# Tuning a minibinder against a ParB/Sulfiredoxin domain

The target is a ParB/Sulfiredoxin domain-containing protein from Gammaproteobacteria.

Target sequence: MILEKGVADEVIVLQDFEIQINIADLIDHINNNESQYQVLECTTNQLLGLNRTDGINNEVLGKMNKERSNQPILVTAIDEYEWIIDGNHRLLKRAQLGKELTSYIPINRNQLNPYVSTFSWRL

The starting binder had 86 residues: EPLYPWEPDDIEVELDEDGNYEVELELEDVDGNITTLYFTATPGRETIITLTYDGEDGPVRFNLIVSVRRDGDDEWLYFDLRRVRN

Co-folded model of the target and the binder:
């Protein structure tokens, strides 16, 4: 399985801290170490309910081919925090196409932490 | 090898009379243990706090580099965790 990289790093909020994640390096690790990750499936509507930080770019949605839209999305699975950290446009495209199910890869704390080097807090 | 064995759990900050920030930071490690750090963050200076994580192959030392960053009218505490090589 080969995941294509998006164009931006993701910033997520955990416990009011902004944490920056190097998604490109995480995707490289997933693609080179597939046995360490599990692809699961759930309803597209359940995934639409998760937190996300991406702005929506309609040009990206419009240009997305079927093969890209079928690639699993990445979701954090850290205690009470569930965020879409990659694949927000893929998820929205699948919703537009009426797809009932969407594949995702849960990323636990130990899998995520190597790609987080900074956090910040607004004074 | 994790670059970041801690995540931030909680923080309290008070501005003192000298314009410095008095910080109480709680970090949770991957094993669920809480470490509480107390330090002063001064705009224009870095504060370096040394942390040790007891890894599977023995202790690993890290520096938490703390700075105050300004973005327009907003100020931020910025934390950068770096492994210290032996």
């Amino acid at each position: 399985m080969i995941l294509e990289k998006g164009v931006a790093d993701e910033v997520i909020v955990l416990q009011d801290f902004e944490i920056q994640i190097n998604i490109a390096d995480l995707i490289d690790h997933i693609n080179n170490n597939e046995s360490q990750y599990q692809v699961l499936e759930c309803t597209t509507n359940q995934l639409l309910g998760l937190n996300r930080t991406d702005g929506i770019n309609n040009e990206v949605l419009g240009k997305m081919n079927k093969e890209r839209s079928n690639q699993p999305i990445l979701v954090t699975a850290i205690d009470e925090y569930e965020w879409i950290i990659d694949g927000n446009h893929r998820l929205l495209k699948r919703a537009q196409l009426g797809k009932e199910l969407t594949s995702y890869i849960p990323i636990n704390r130990n899998q995520l932490n190597p790609y987080v080097s900074t956090f910040s807090w607004r004074l | 090898e994790p670059l970041y064995p801690w995540e931030p759990d909680d923080i309290e900050v008070e501005l003192d009379e000298d314009g410095n920030y008095e910080v109480e930071l709680e970090l949770e490690d991957v094993d669920g243990n809480i470490t509480t750090l107390y330090f002063t963050a001064t705009p224009g200076r870095e504060t370096i706090i040394t942390l040790t994580y007891d890894g599977e192959d023995g202790p690993v030392r890290f520096n938490l580099i703390v700075s105050v960053r300004r973005d327009g009218d907003d100020e931020w505490l910025y934390f950068d965790l770096r492994r210290v090589r032996n």

The site comprised the target's C-terminal strand and adjoining residues (T118 to L123), a neighboring stretch (L14 to I19), and a helix and loop (R109 to S117). The binder paired its sixth strand with the C-terminal one, backbone to backbone, while its N-terminal loop and first two strands covered the rest.

All structures and binding outcomes here were computed, not measured. Each step changed the best design so far, called the template. Changes always refer to binder residues.

## Step 1: D10F, Y78I and F79Y

These changes were predicted to diminish binding severely, leaving no reliable pose. In the sixth strand, Y78 had rested on target T118, and F79 had both paired with and packed against target F119; D10 only grazed the target. A hydroxyl at 79 may suit that nonpolar contact poorly, but no change was isolated.

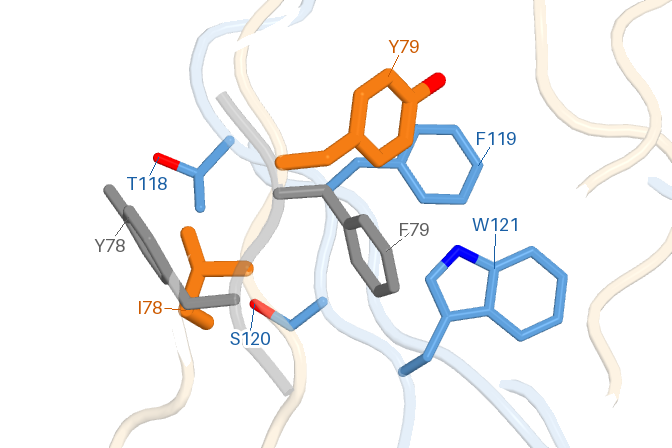
F79Y and Y78I beside target T118 to W121, with old side chains gray, new ones orange and target residues blue. Here and below, any dashes link polar atoms that lie close in one sampled model; only those that persist from model to model count as bonds in the text.

## Step 2: Y4F, D9E and V30A

Predicted affinity held steady, so the template stayed. Loop residue 4 lost its backbone hydrogen bond to target N113 and most of its packing, while E9 kept the hydrogen bond to target Q15 and position 30 remained peripheral. New contacts from binder P2 and L3 to target P114 may have compensated.

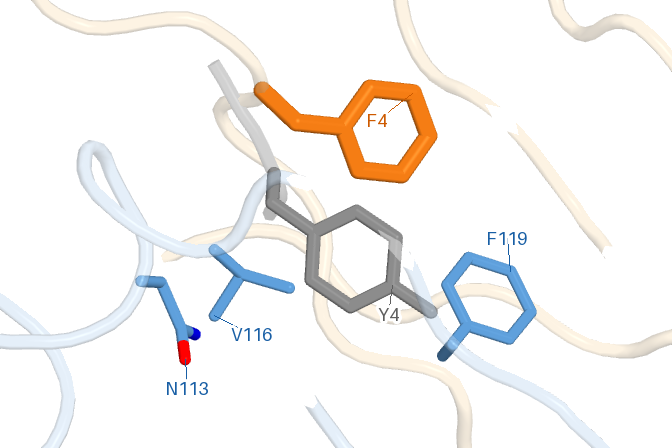
Y4F near target N113, V116 and F119.

## Step 3: L3F and E7L

This pair was predicted to bind better and became the template. In the first strand, E7 had formed a salt bridge with target R109 but sat near the like-charged target D79. Leucine removed that repulsion and packed against target R109 and V116, plausibly a better fit for a partly nonpolar patch. F3 lost the loop's contact with target P114, while binder P5 gained a backbone hydrogen bond to target N113. Neither change was tested alone.

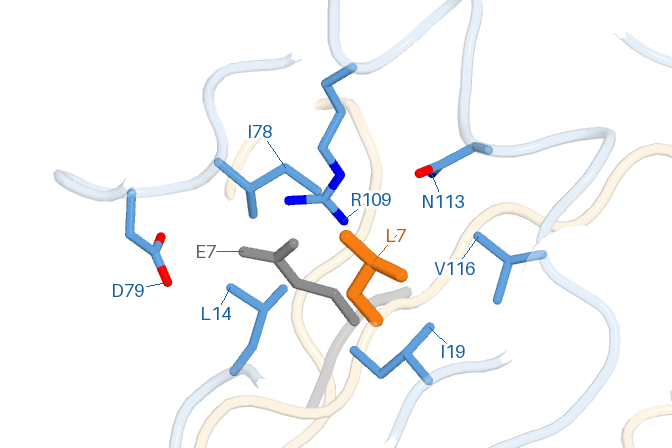
E7L among target L14, D79, R109, N113 and V116.

## Step 4: P5K and P8K

A large predicted loss followed, with no dependable pose. P5 had bonded to target N113 through its backbone, and P8 had nestled against target F17, I19 and F119. Lysines probably cost rigidity and brought charge into a hydrophobic cluster.

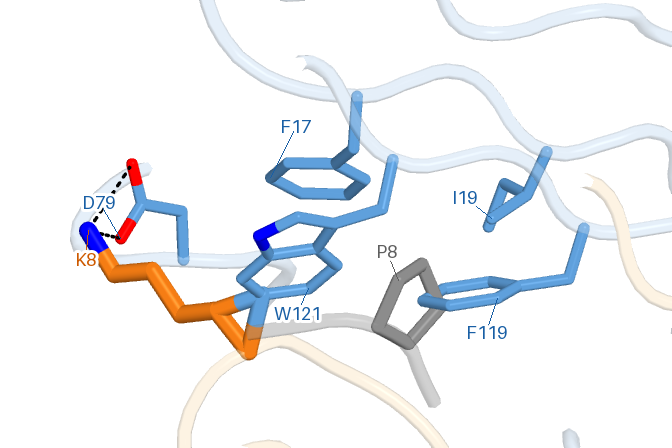
P8K near target F17, I19 and F119.

## Step 5: Y78H

The change was predicted to be neutral and was not kept. Histidine preserved the packing on target T118 and added a hydrogen bond to target S120, suggesting that this polar face of the strand accepts either ring.

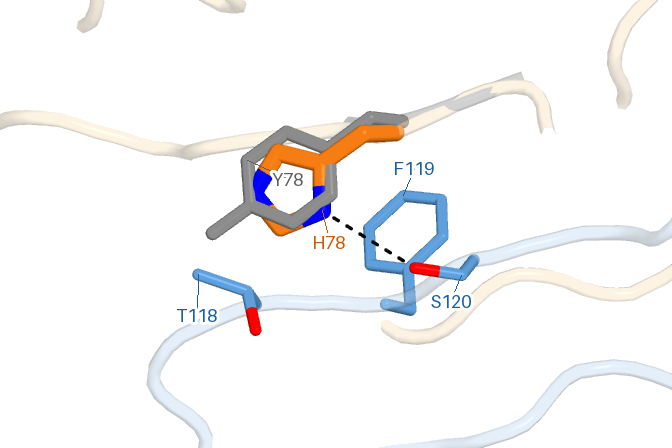
Y78H opposite target T118, F119 and S120.

## Step 6: E75M and L77Y

Predicted affinity fell sharply, and the complex could not be modelled with confidence. E75 and L77 had paired through their backbones with target L123 and W121, respectively, and both packed on L123. Tyrosine may have been too bulky there, though methionine could also have contributed.

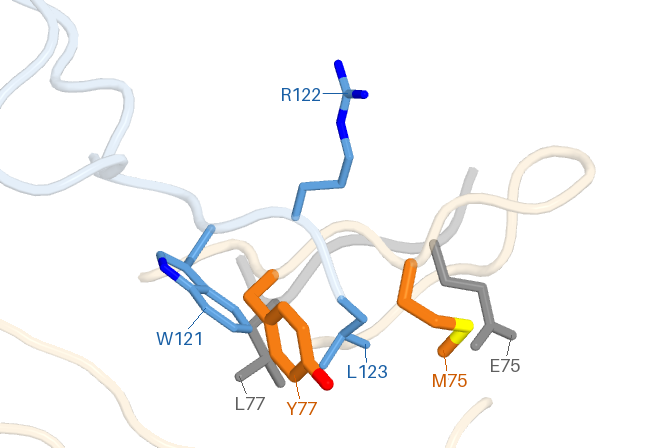
L77Y and E75M, overlaid on the template's pose, near target W121, R122 and L123.

## Step 7: Y4F and L77Q

The variant was predicted to bind far worse and had no trustworthy pose. In this template, Y4 hydrogen-bonded to the backbone of target S117, presumably through the hydroxyl that phenylalanine lacks. Glutamine made L77's hydrophobic contact polar. Y4F had been tolerated in step 2, which casts suspicion on L77Q, although the template differed.

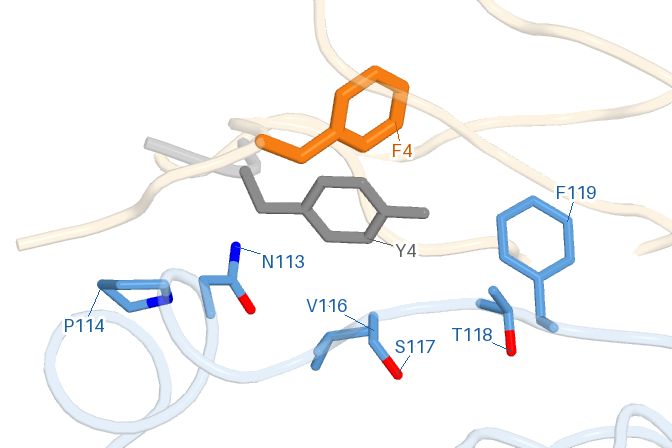
Y4F, overlaid on the template's pose, beside target N113, V116 and S117.

## Step 8: D29F and L77P

These changes were predicted to be strongly deleterious, again without a credible pose. D29, in the second strand, had only brushed target R109. Proline at 77 is the likelier cause, since it lacks the amide hydrogen used in strand pairing with target W121.

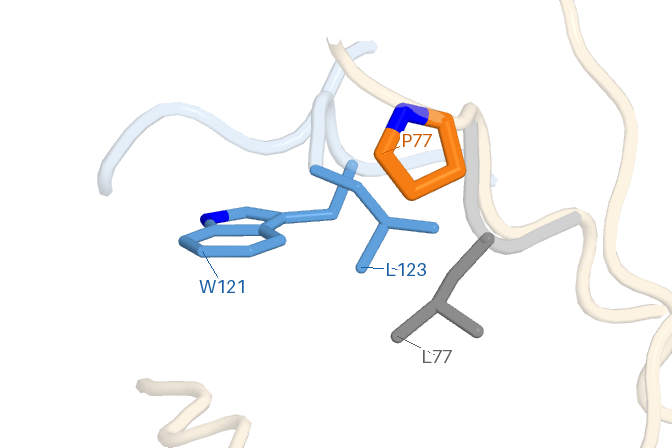
L77P, overlaid on the template's pose, near target W121 and L123.

## Step 9: D10E, Y78H and D80H

The result was a predicted loss. Both histidines packed on target T118, as their predecessors had, and E10 gave up a faint contact with target F17. Such small differences do not explain the decline.

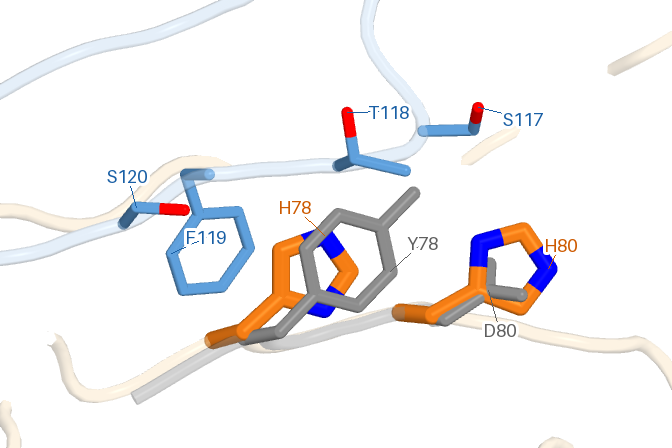
Y78H and D80H facing target S117 to S120.

## Step 10: L25Y

This single change was predicted to diminish binding greatly. L25, in the second strand, had packed against target F17, whereas tyrosine made no lasting contact. The N-terminal loop also rearranged, with Y4 leaving target V116 and S117 and P5 losing its bond to target N113. The larger, more polar ring probably did not fit leucine's space.

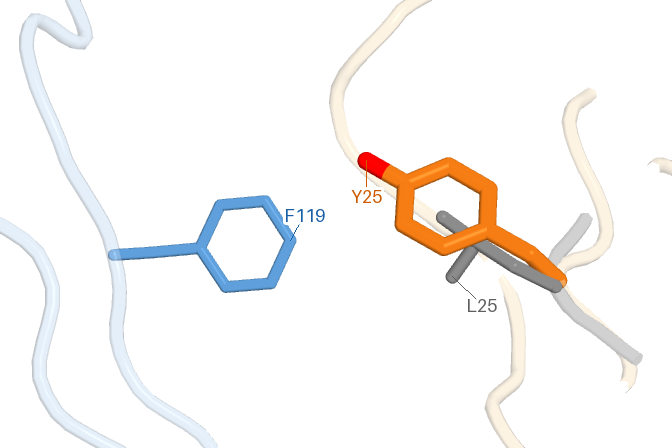
L25Y near target F119, with the earlier binder overlaid on the new pose.

## Step 11: E75D

Predicted affinity rose, and this design became the template. Aspartate kept both the backbone pairing and the packing with target L123. Farther along the strand, binder D80 switched from packing on target T118 to hydrogen-bonding with it. The shorter side chain may have let the strand settle differently, but the local contacts give no clear reason.

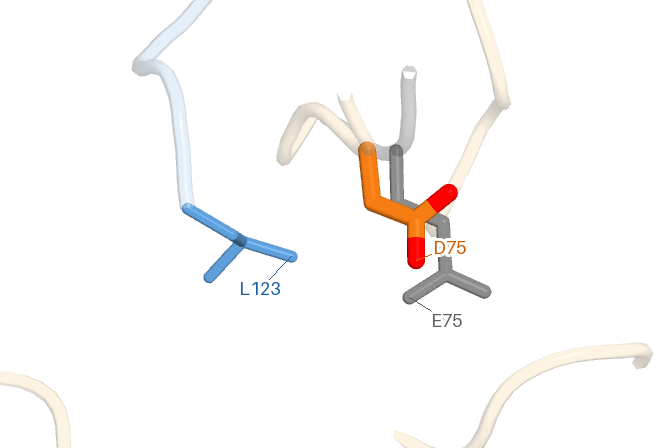
E75D beside target L123.

## Step 12: D9F

Phenylalanine here was predicted to bind worse. D9, in the first strand, had lightly touched target Q15 and F17, and the ring merely grazed Q15. Elsewhere, Y4 lost its packing on target V116 and S117, and D80 its hydrogen bond to target T118. Added hydrophobic bulk apparently found nothing to pack against.

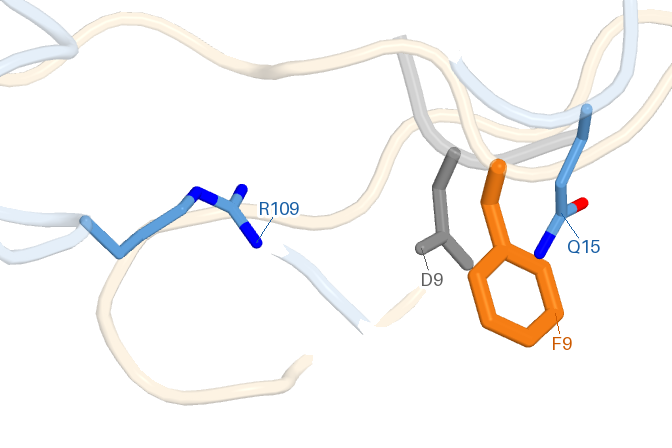
D9F with target Q15 and R109.

## Step 13: P8L and D80H

The pair brought a steep predicted loss and no reliable pose. It replaced both the proline lying against target F17, I19 and F119 and the aspartate bonded to target T118. D80H had been compatible with a pose in step 9, so P8L is the stronger suspect. Together with step 4, this suggests that proline's shape matters beyond its hydrophobicity.

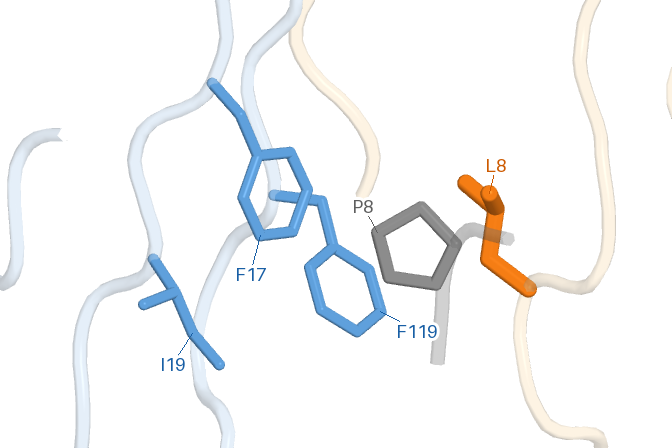
P8L against target F17, I19 and F119.

## Step 14: Y21D and L27A

Predicted binding dropped drastically, with no convincing complex. These second-strand residues had supplied nonpolar contacts, Y21 to target L123 and L27 to target F119. Shrinking both probably left gaps, and may have weakened the binder's own fold.

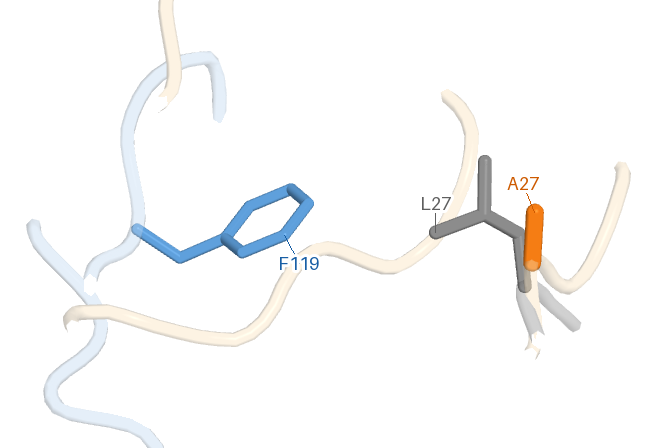
L27A, overlaid on the template's pose, near target F119.

## Step 15: W6L, L7Y and E28N

This combination was predicted to be highly deleterious. Position 6 stayed marginal, and Y7 touched target R109, N113 and V116 just as leucine had. Neutral N28, however, lost the salt bridge to target R109, and the loop's Y4 and P5 lost contacts too. Either loss could have mattered.

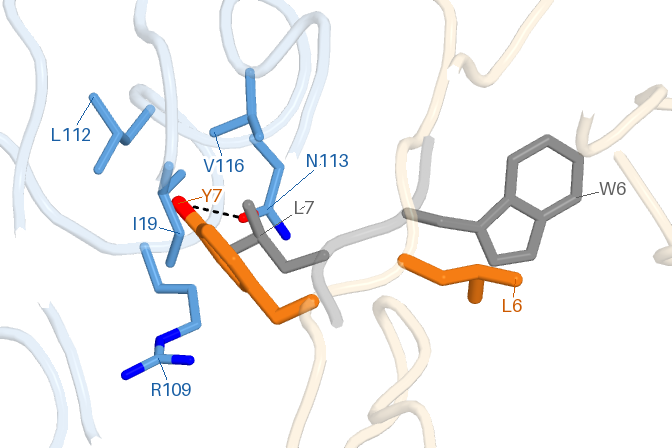
L7Y and W6L near target R109, N113 and V116.

## Step 16: D9H, Y78H and D80H

These changes were predicted to boost binding, giving a new template. H9 only skimmed target Q15 and F17, as aspartate had. Position 78 shifted its packing from target S120 to T118, H80 retained the hydrogen bond to T118, and binder E28 gained a backbone hydrogen bond to target R109.

Removing negative charge may have helped against an acidic target, but no single change can take the credit. The same histidines at 78 and 80 had accompanied a predicted loss in step 9, with a different partner change and template, so context evidently mattered.

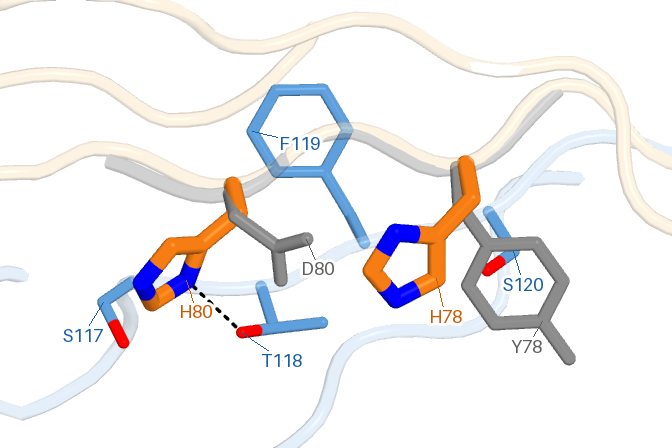
Y78H and D80H alongside target T118, F119 and S120.

## Step 17: D10P

A large predicted loss resulted. D10 had hardly touched target F17, and proline only grazed target D79 and W121. Its neighbors suffered, however: L7 lost target N113, P8 lost target I19, and I11 lost target F17. Proline probably distorted the first strand, showing how a residue with little contact can still position others.

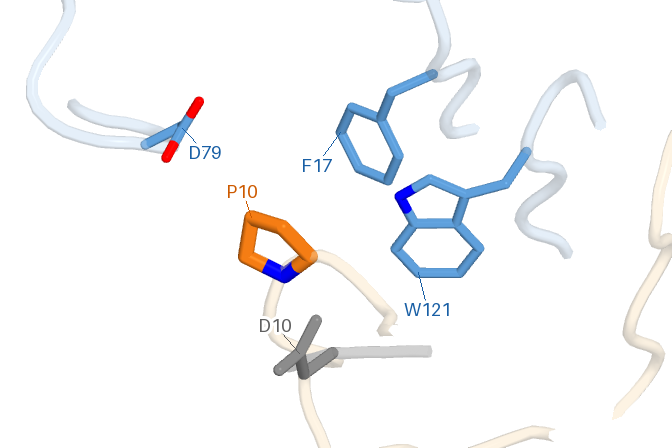
D10P near target F17, D79 and W121.

## Step 18: L7I, L27I and L64I

Although conservative, these changes were predicted to bind much worse. I7 no longer reached target L14, I27 lost its packing on target F119, and I64, in the fifth strand, lost a slight contact with F119. Binder Y4 and E28 also lost interactions. Isoleucine branches closer to the backbone than leucine, which may have spoiled the fit at any of these positions.

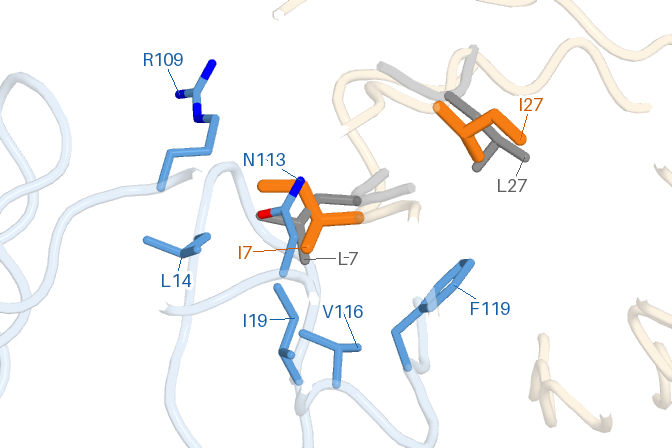
L7I and L27I among target L14, R109, V116 and F119.

## The final design

The best design came from step 16 and carried L3F, E7L, D9H, E75D, Y78H and D80H. It was predicted to bind far better than the starting binder, with a confidently modelled interface.

Final sequence: EPFYPWLPHDIEVELDEDGNYEVELELEDVDGNITTLYFTATPGRETIITLTYDGEDGPVRFNLIVSVRRDGDDDWLHFHLRRVRN

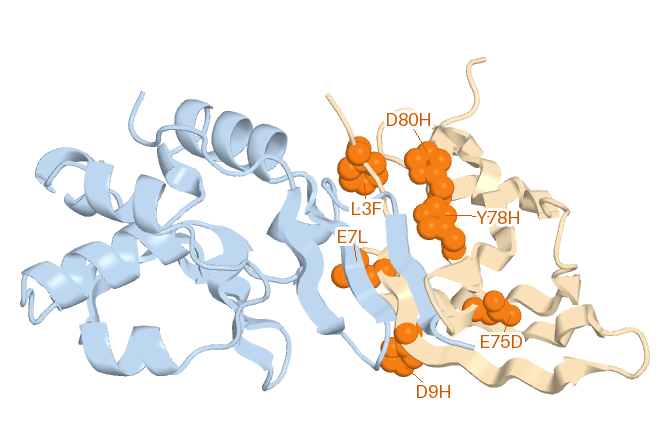
The final complex, with the target pale blue, the binder pale orange and the changed side chains as orange spheres.

## What this target wants

The predictions favor an intact strand pairing, with binder D75, L77, F79 and L81 opposite target L123, W121, F119 and S117. They favor aspartate over glutamate at 75 and leucine at 77, where every replacement, always made alongside another change, came with a large predicted loss. Histidines at 78 and 80 can suit the polar face around target T118, depending on context.

Around target F17, I19 and F119, the models favor closely fitting nonpolar side chains: binder P8, I11, L25, L27 and F79. By the target's helix and loop, they favor leucine at 7, an acidic residue at 28 for target R109, and a loop that keeps Y4 and P5 in place.

The predictions argue against new prolines in the contacting strands, charge or cavities in the hydrophobic cluster, large aromatic rings at 9 or 25, and assuming that isoleucine can stand in for leucine.